Engineer: How does a binder grip a surface made mostly of loops, where acidic and basic side chains sit among threonines and a few hydrophobic residues? That is the problem at this site on TilS, tRNA lysidine(34) synthetase, from the Terrabacteria group.

The target sequence, possibly a single domain, is: MENNNNVCRLLRNDYIEPLYIRTRKHGDKICSKGMTGHQKVKDIFIDKKIPMKDRDLWPIVVDATDTIIWIPGIKKSKIDKSNKEKYDIILKYY

The starting binder, a nanobody, is: QVQLVESGGGLVQPGRSLRLSCAASGYDVSDFGGAWYRQAPGKQRELVASISRDGRTNYADSVKGRFTISRDNGKNTVYLQMNSLKPEDTAVYYCNVGSSVYWGQGTQVTVSS

Predicted structure:
Amino acid sequence: MENNNNVCRLLRNDYIEPLYIRTRKHGDKICSKGMTGHQKVKDIFIDKKIPMKDRDLWPIVVDATDTIIWIPGIKKSKIDKSNKEKYDIILKYY
Amino acid sequence: QVQLVESGGGLVQPGRSLRLSCAASGYDVSDFGGAWYRQAPGKQRELVASISRDGRTNYADSVKGRFTISRDNGKNTVYLQMNSLKPEDTAVYYCNVGSSVYWGQGTQVTVSS
């Protein structure tokens, strides 16, 4: 399977149930896959040139601790698994 | 570089209390949620308590009313206060911050008469 931001693969033990979808909050950060630290969601939206009116409507997937797991179509966190790794669930954004 | 160091475990008699600490470095605990897990021999790791970024807490049914998760952002530390300990609470306790991205090495808690 291709690495793409419309698919997120997770091990059950890597997040705290339930997962839910919300819109952005002030100060939101994601521990981005492939990086040592974290990025502000504000900066990710700016870099991807997301229109201002869409930013407050964009879905953000979080776990029960309000930790960002995935910004569908845009960015996956470090807990995302490749298709060659073991995972328990797969999430898709259409 | 992110590190988590658990401490506060030990051998205690039933009915006693322990306070576990998870000191974080390399990031701020205020930016992410935290959790405590435990694993007894031969069992899968289980969630004990969690605290969200905005301070909401949740507990496993087996520990409700006895355990309290908290954090001190000034000390960059997450805590688990464990009261009225039972032999069934015997396990290695693990701290997790950032939703399983960062884990500590664990601290042993043994409750035995």

Analyst: Every structure and binding effect discussed here is a computed prediction, not a measurement. Numbering runs sequentially along each chain, without an antibody scheme, and all edits are in the binder.

Engineer: Gly98 in CDR3 only grazes target Thr67. Does Gly98Gln make the binder less effective?

Analyst: No, it is predicted to be about equally effective. Glutamine rests against target Cys31 and Thr67, so there seems to be room for it, but no benefit. The starting design remains the current lead.

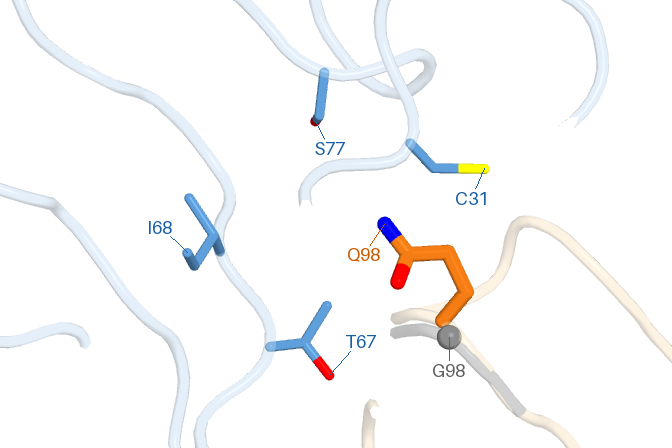
Gly98Gln near target Cys31 and Thr67, with the old side chain gray, the new one orange and target residues blue. These views use one predicted model apiece and draw its polar contacts as dashes; some don't hold up in repeat predictions, and the text doesn't count them.

Engineer: Arg53 in CDR2 forms salt bridges with target Asp28 and Asp66 and a backbone hydrogen bond with Thr65, though it lies near the target's positive Arg22. Could Arg53Asn weaken the interaction?

Analyst: Yes, it likely weakens it greatly, and no reliable bound structure emerges. Short, neutral asparagine presumably cannot replace a charge shared between two aspartates.

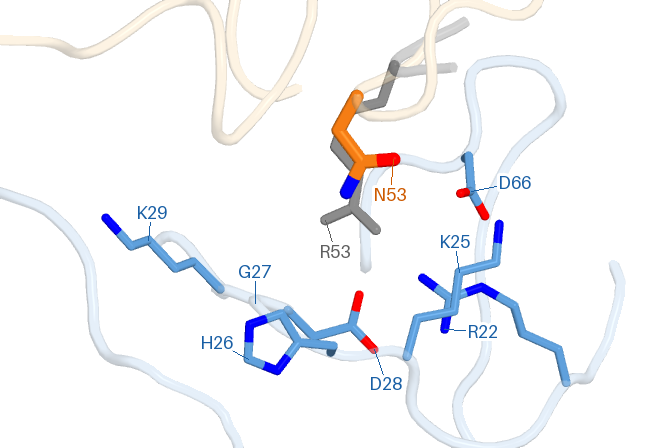
Arg53Asn near target Arg22, Asp28 and Asp66.

Engineer: Asp31 in CDR1 lies against target Lys29 and forms a salt bridge with it. How does Asp31Glu change predicted affinity?

Analyst: Predicted affinity falls sharply, and the binder's placement becomes uncertain. The charge is unchanged, so the extra methylene may spoil the geometry, though no contacts are available to confirm that.

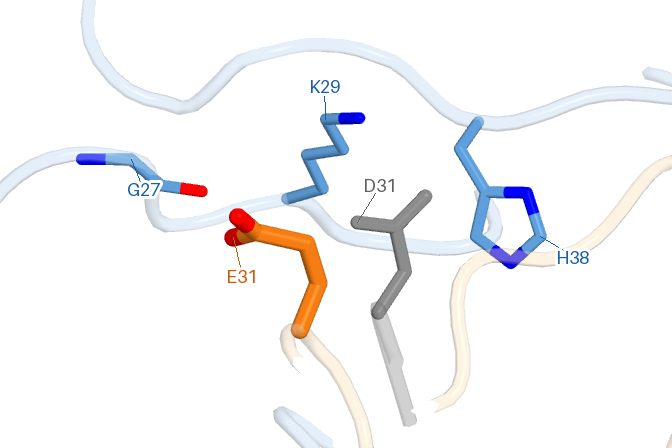
Asp31Glu near target Lys29 and His38.

Engineer: Gly33 in CDR1 hydrogen-bonds through its backbone to target Thr67. Would you expect Gly33Arg to destabilise the complex?

Analyst: Yes, likely severely, with no dependable model of the complex. Where the backbone itself meets the target, there may be no space for a side chain.

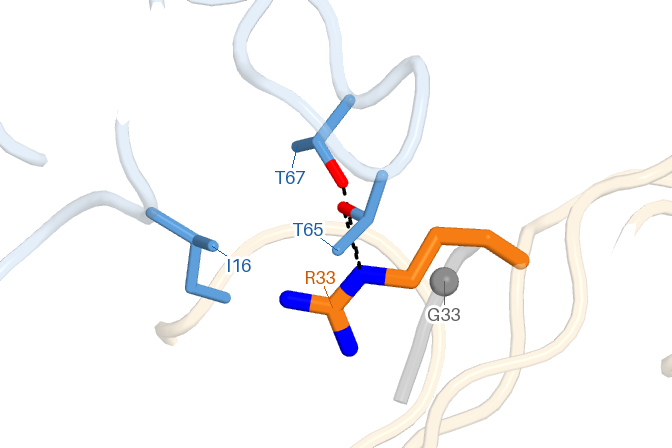
Gly33Arg near target Ile16, Thr65 and Thr67.

Engineer: Ser99 in CDR3 hydrogen-bonds to target Asp63 and touches Thr67. What happens to binding in the Ser99Ala variant?

Analyst: It likely goes up, and this variant becomes the current lead. Alanine keeps the Thr67 contact and gives up the hydrogen bond. Perhaps that bond does not repay the cost of stripping water from the hydroxyl.

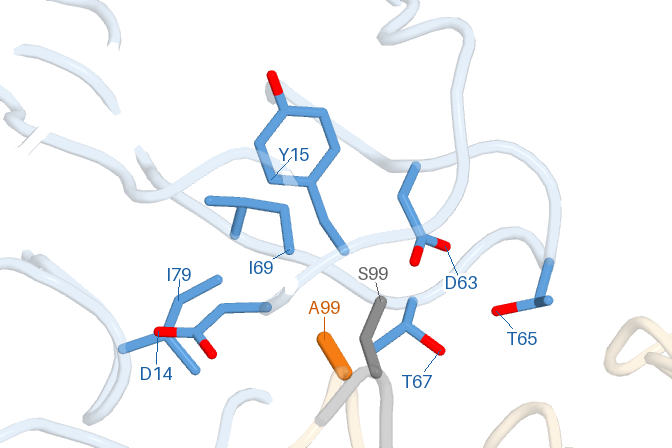
Ser99Ala near target Asp63, Thr67 and Ile69.

Engineer: Ser52 in CDR2 sits against target Thr65. Is Ser52Asp predicted to improve on the current lead?

Analyst: No, it is a large step backward, without a trustworthy bound arrangement. A carboxylate here may be repelled by target Asp66.

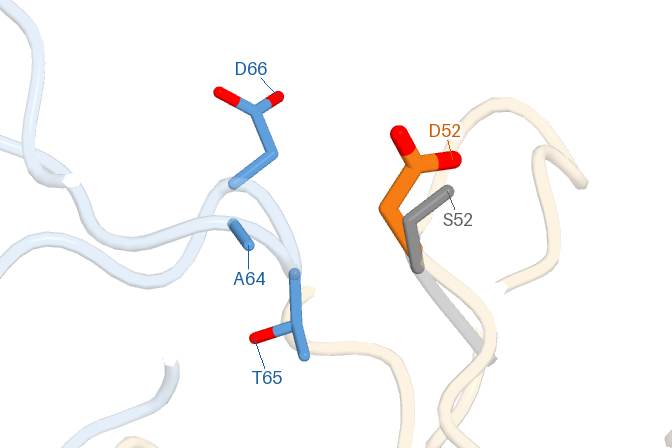
Ser52Asp near target Thr65 and Asp66.

Engineer: Take the same serine, with its Thr65 contact. Does Ser52His make the binder less effective?

Analyst: No, it is predicted to be more effective. Histidine touches both Thr65 and Asp66 of the target, and its flat, polar ring plausibly covers more of that loop without adding negative charge. It joins Ala99 in the current lead.

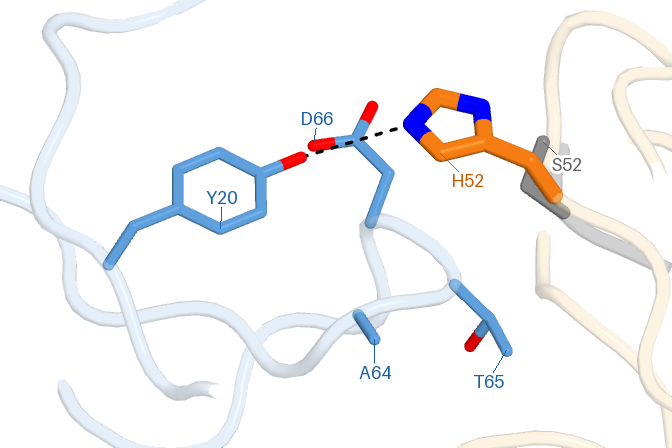
Ser52His near target Tyr20, Thr65 and Asp66.

Engineer: With His52 now against target Thr65 and Asp66, could His52Thr weaken the interaction?

Analyst: Yes, it likely weakens it greatly. Threonine touches the same two residues, but binder Arg53 loses its salt bridge and packing with Asp66, while gaining a hydrogen bond to the backbone of target Gly27. Binder Tyr37 meets target Ile16, and binder Arg56 comes near the like charge of target Lys25. The branched side chain may shift the loop, so that the cost is paid next door.

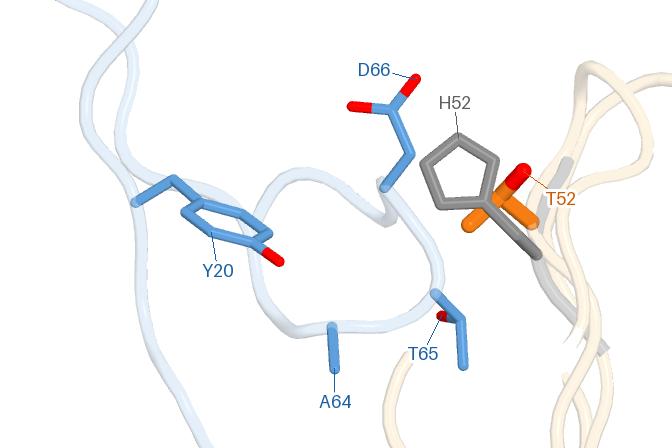
His52Thr near target Thr65 and Asp66.

Engineer: Tyr27 in CDR1 just brushes target His38. What does Tyr27Phe do to predicted affinity?

Analyst: Predicted affinity rises, and the edit is carried into the current lead. Phenylalanine has the same marginal contact, so the interface does not explain the gain. Removing the hydroxyl might help CDR1 settle.

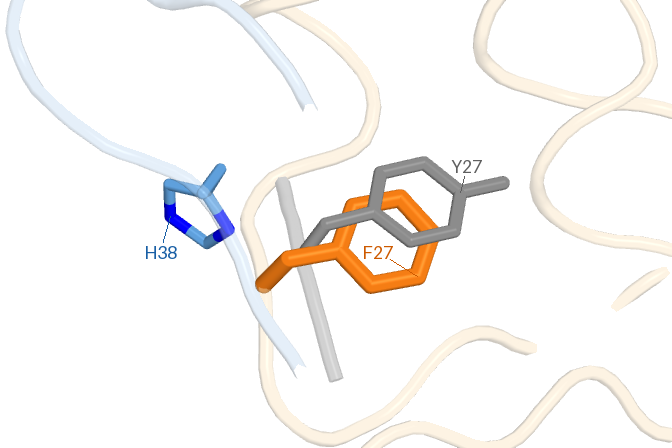
Tyr27Phe near target His38.

Engineer: Val101 in CDR3 rests on target Cys31 and Lys78. Would you expect Val101Leu to destabilise the complex?

Analyst: Yes, the complex is likely destabilised. Leucine keeps both partners, so the contacts give no clear reason. The more compact valine may simply fit better.

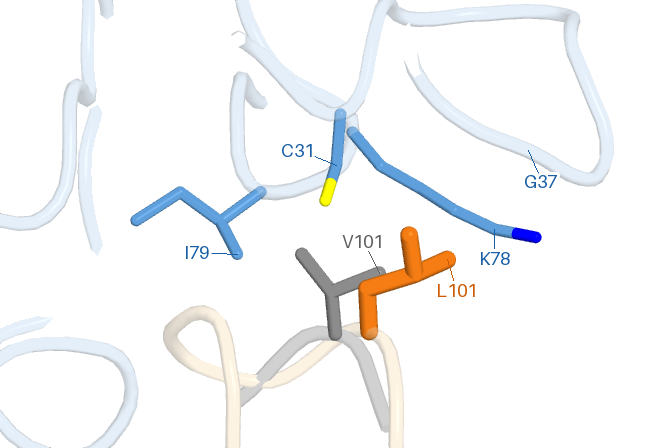
Val101Leu near target Cys31 and Lys78.

Engineer: Arg53 still bridges target Asp28 and Asp66, and now also packs against Asp66. What happens to binding in the Arg53Val variant?

Analyst: It likely drops a long way. Valine retains that packing and the backbone bond to target Thr65, but both salt bridges disappear. They appear to matter more than any repulsion from target Arg22.

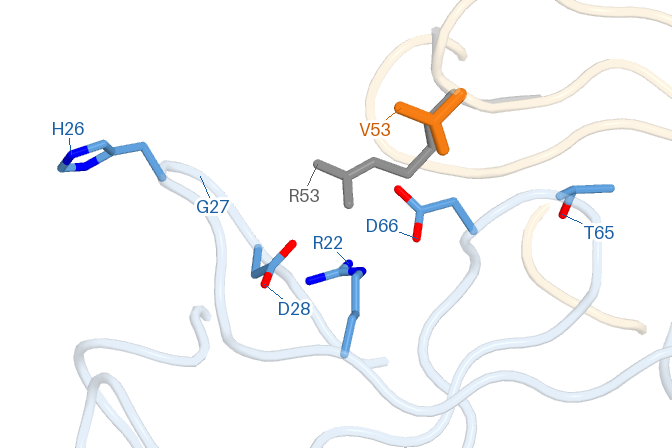
Arg53Val near target Asp28, Thr65 and Asp66.

Engineer: Ser100 in CDR3 lies against target Asp14 and hydrogen-bonds to its backbone. Is Ser100Asp a predicted improvement?

Analyst: No, a step backward. Aspartate still touches Asp14, with a hydrogen bond between their backbones, but two neighbouring carboxylates probably repel each other.

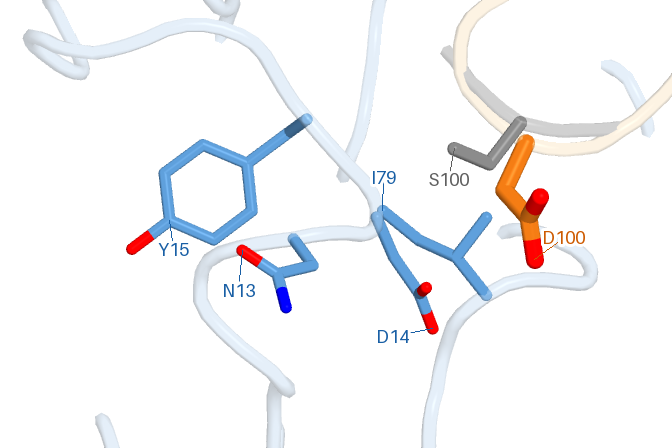
Ser100Asp near target Asn13 and Asp14.

Engineer: Phe32 in CDR1 nestles against target Lys29, Cys31 and His38. Does Phe32Ala make the binder less effective?

Analyst: Yes, it is predicted to be far less effective. Alanine loses all three partners and only skims target Thr67. A new hydrogen bond from binder Tyr102 to the backbone of target Thr36 does not compensate, which suggests the ring is an anchor.

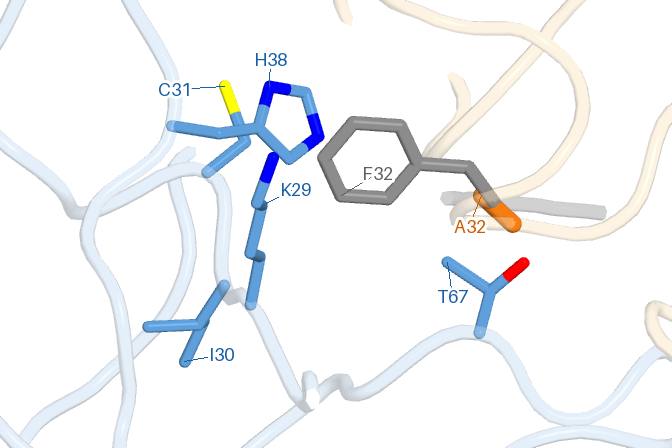
Phe32Ala near target Lys29, Cys31 and His38.

Engineer: Return to Gly33 and its backbone bond to target Thr67. Could Gly33Thr weaken the interaction?

Analyst: Yes, likely by a wide margin, and the binder finds no convincing position. Threonine is much smaller than arginine and uncharged, so the shared outcome points to tight space or a backbone shape that needs glycine.

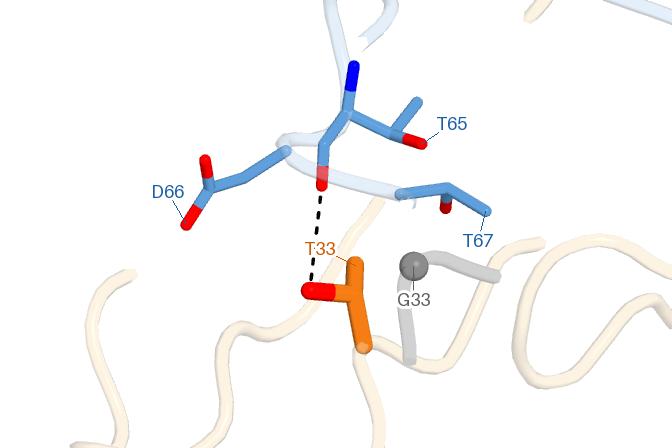
Gly33Thr near target Thr65, Asp66 and Thr67.

Engineer: His52 contacts target Thr65 and Asp66. How does predicted affinity respond to His52Arg?

Analyst: Predicted affinity falls steeply. Arginine keeps Thr65 and hydrogen-bonds to the backbone of target Ala64, but it leaves Asp66 and approaches the positive target Lys25. Binder Arg53 also stops packing on Asp66. Repulsion and a disturbed neighbour probably outweigh the new bond.

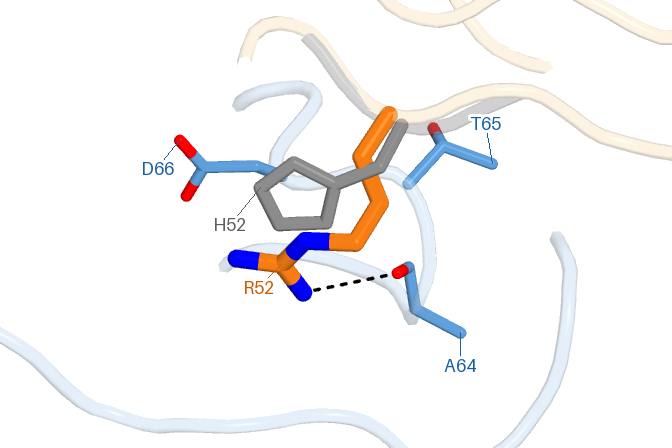
His52Arg near target Ala64, Thr65 and Asp66.

Engineer: Val101 has target Cys31 and Lys78 as partners. Would you expect Val101Pro to destabilise the complex?

Analyst: Yes, it is likely less stable. Proline keeps only Lys78, and binder Ser100 loses its hold on target Asp14, although binder Arg53 gains a hydrogen bond to the backbone of target His26. Proline's constrained backbone may reshape CDR3.

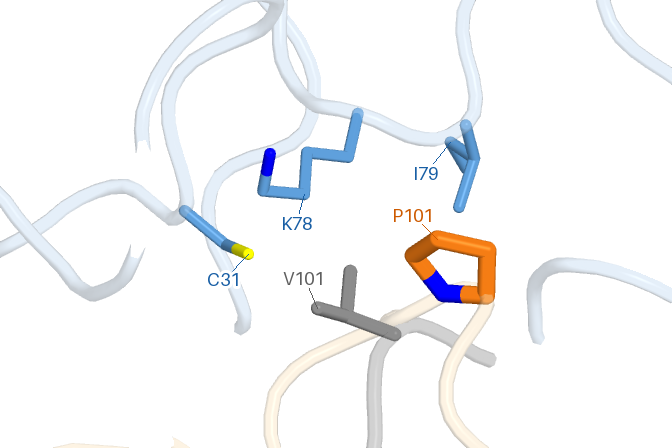
Val101Pro near target Cys31, Lys78 and Ile79.

Engineer: Arg53 pairs with target Asp28 and Asp66. What happens to binding with Arg53Asn, this time made in the current lead?

Analyst: It likely goes far down again. Here the model shows asparagine keeping the backbone bond to target Thr65 and the packing on Asp66, but neither salt bridge. Binder Phe32 also slips off target Lys29. The accumulated edits seem unable to replace the positive charge.

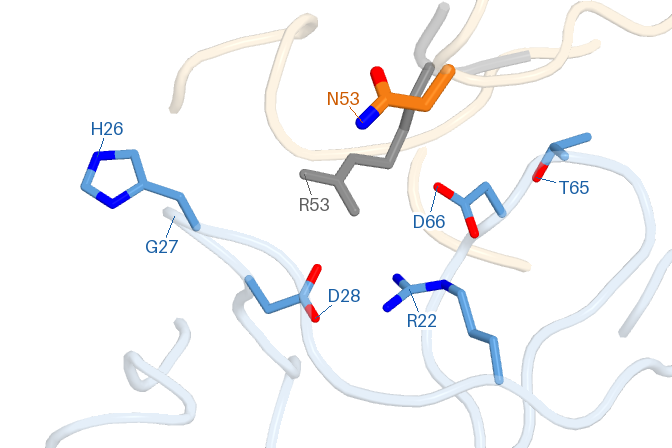
Arg53Asn near target Asp28, Thr65 and Asp66.

Engineer: His52 spans target Thr65 and Asp66. Is the reversion His52Ser predicted to beat the current lead?

Analyst: No, it is a step backward, though milder than threonine or arginine. Serine reaches only Thr65, supporting the idea that histidine's wider coverage helps.

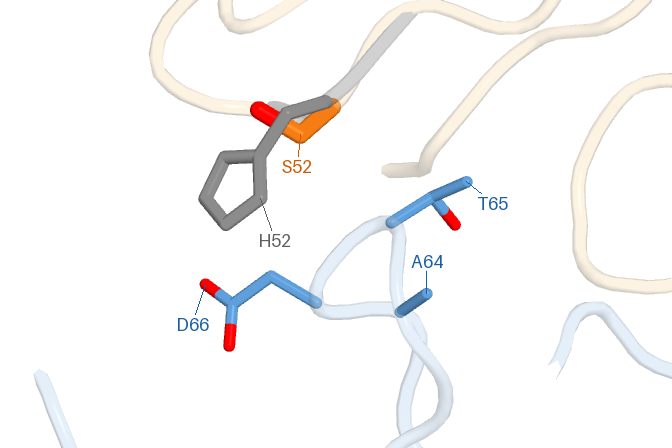
His52Ser near target Thr65 and Asp66.

Engineer: Gly98 makes only glancing contact with target Thr67. Does Gly98Arg make the binder less effective?

Analyst: Yes, much less effective in the prediction. Arginine touches target Cys31 but not Thr67. Glutamine was tolerated in the starting design, so charge or extra length may be responsible, but the contacts do not settle it.

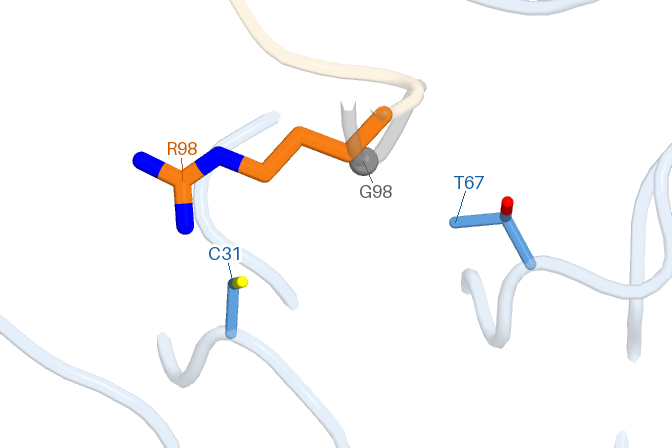
Gly98Arg near target Cys31 and Thr67.

Engineer: Which design comes out best overall?

Analyst: The one carrying Tyr27Phe/Ser52His/Ser99Ala. It is predicted to bind far better than the start, and its interface is modelled with confidence.

Its sequence is: QVQLVESGGGLVQPGRSLRLSCAASGFDVSDFGGAWYRQAPGKQRELVASIHRDGRTNYADSVKGRFTISRDNGKNTVYLQMNSLKPEDTAVYYCNVGASVYWGQGTQVTVSS

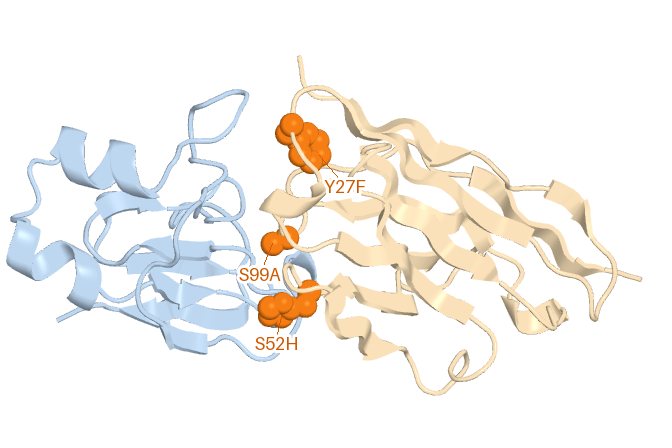
The final complex, with the target pale blue, the binder pale orange and side chains that differ from the start as orange spheres.

Engineer: What does this target want from a binder?

Analyst: The predictions favor Arg53 bridging target Asp28 and Asp66, the short acidic Asp31 paired with target Lys29, and the aromatic Phe32 against target Lys29, Cys31 and His38. They also favor glycine at binder position 33, with its backbone bonded to target Thr67, and the His52 ring along target Thr65 and Asp66.

In CDR3 they prefer small, neutral residues: Ala99, Ser100 beside target Asp14, and Val101 on target Cys31 and Lys78. Binder Leu47 and Tyr102 add packing on target Ile16 and Cys31 respectively, though neither is varied here. Phenylalanine is preferred to tyrosine at binder position 27, for reasons that remain unclear.

They argue against acids at binder positions 52 and 100, arginine at 33, 52 or 98, threonine at 33 or 52, and leucine or proline at 101. They also discourage lengthening Asp31, removing the Phe32 ring or neutralising Arg53.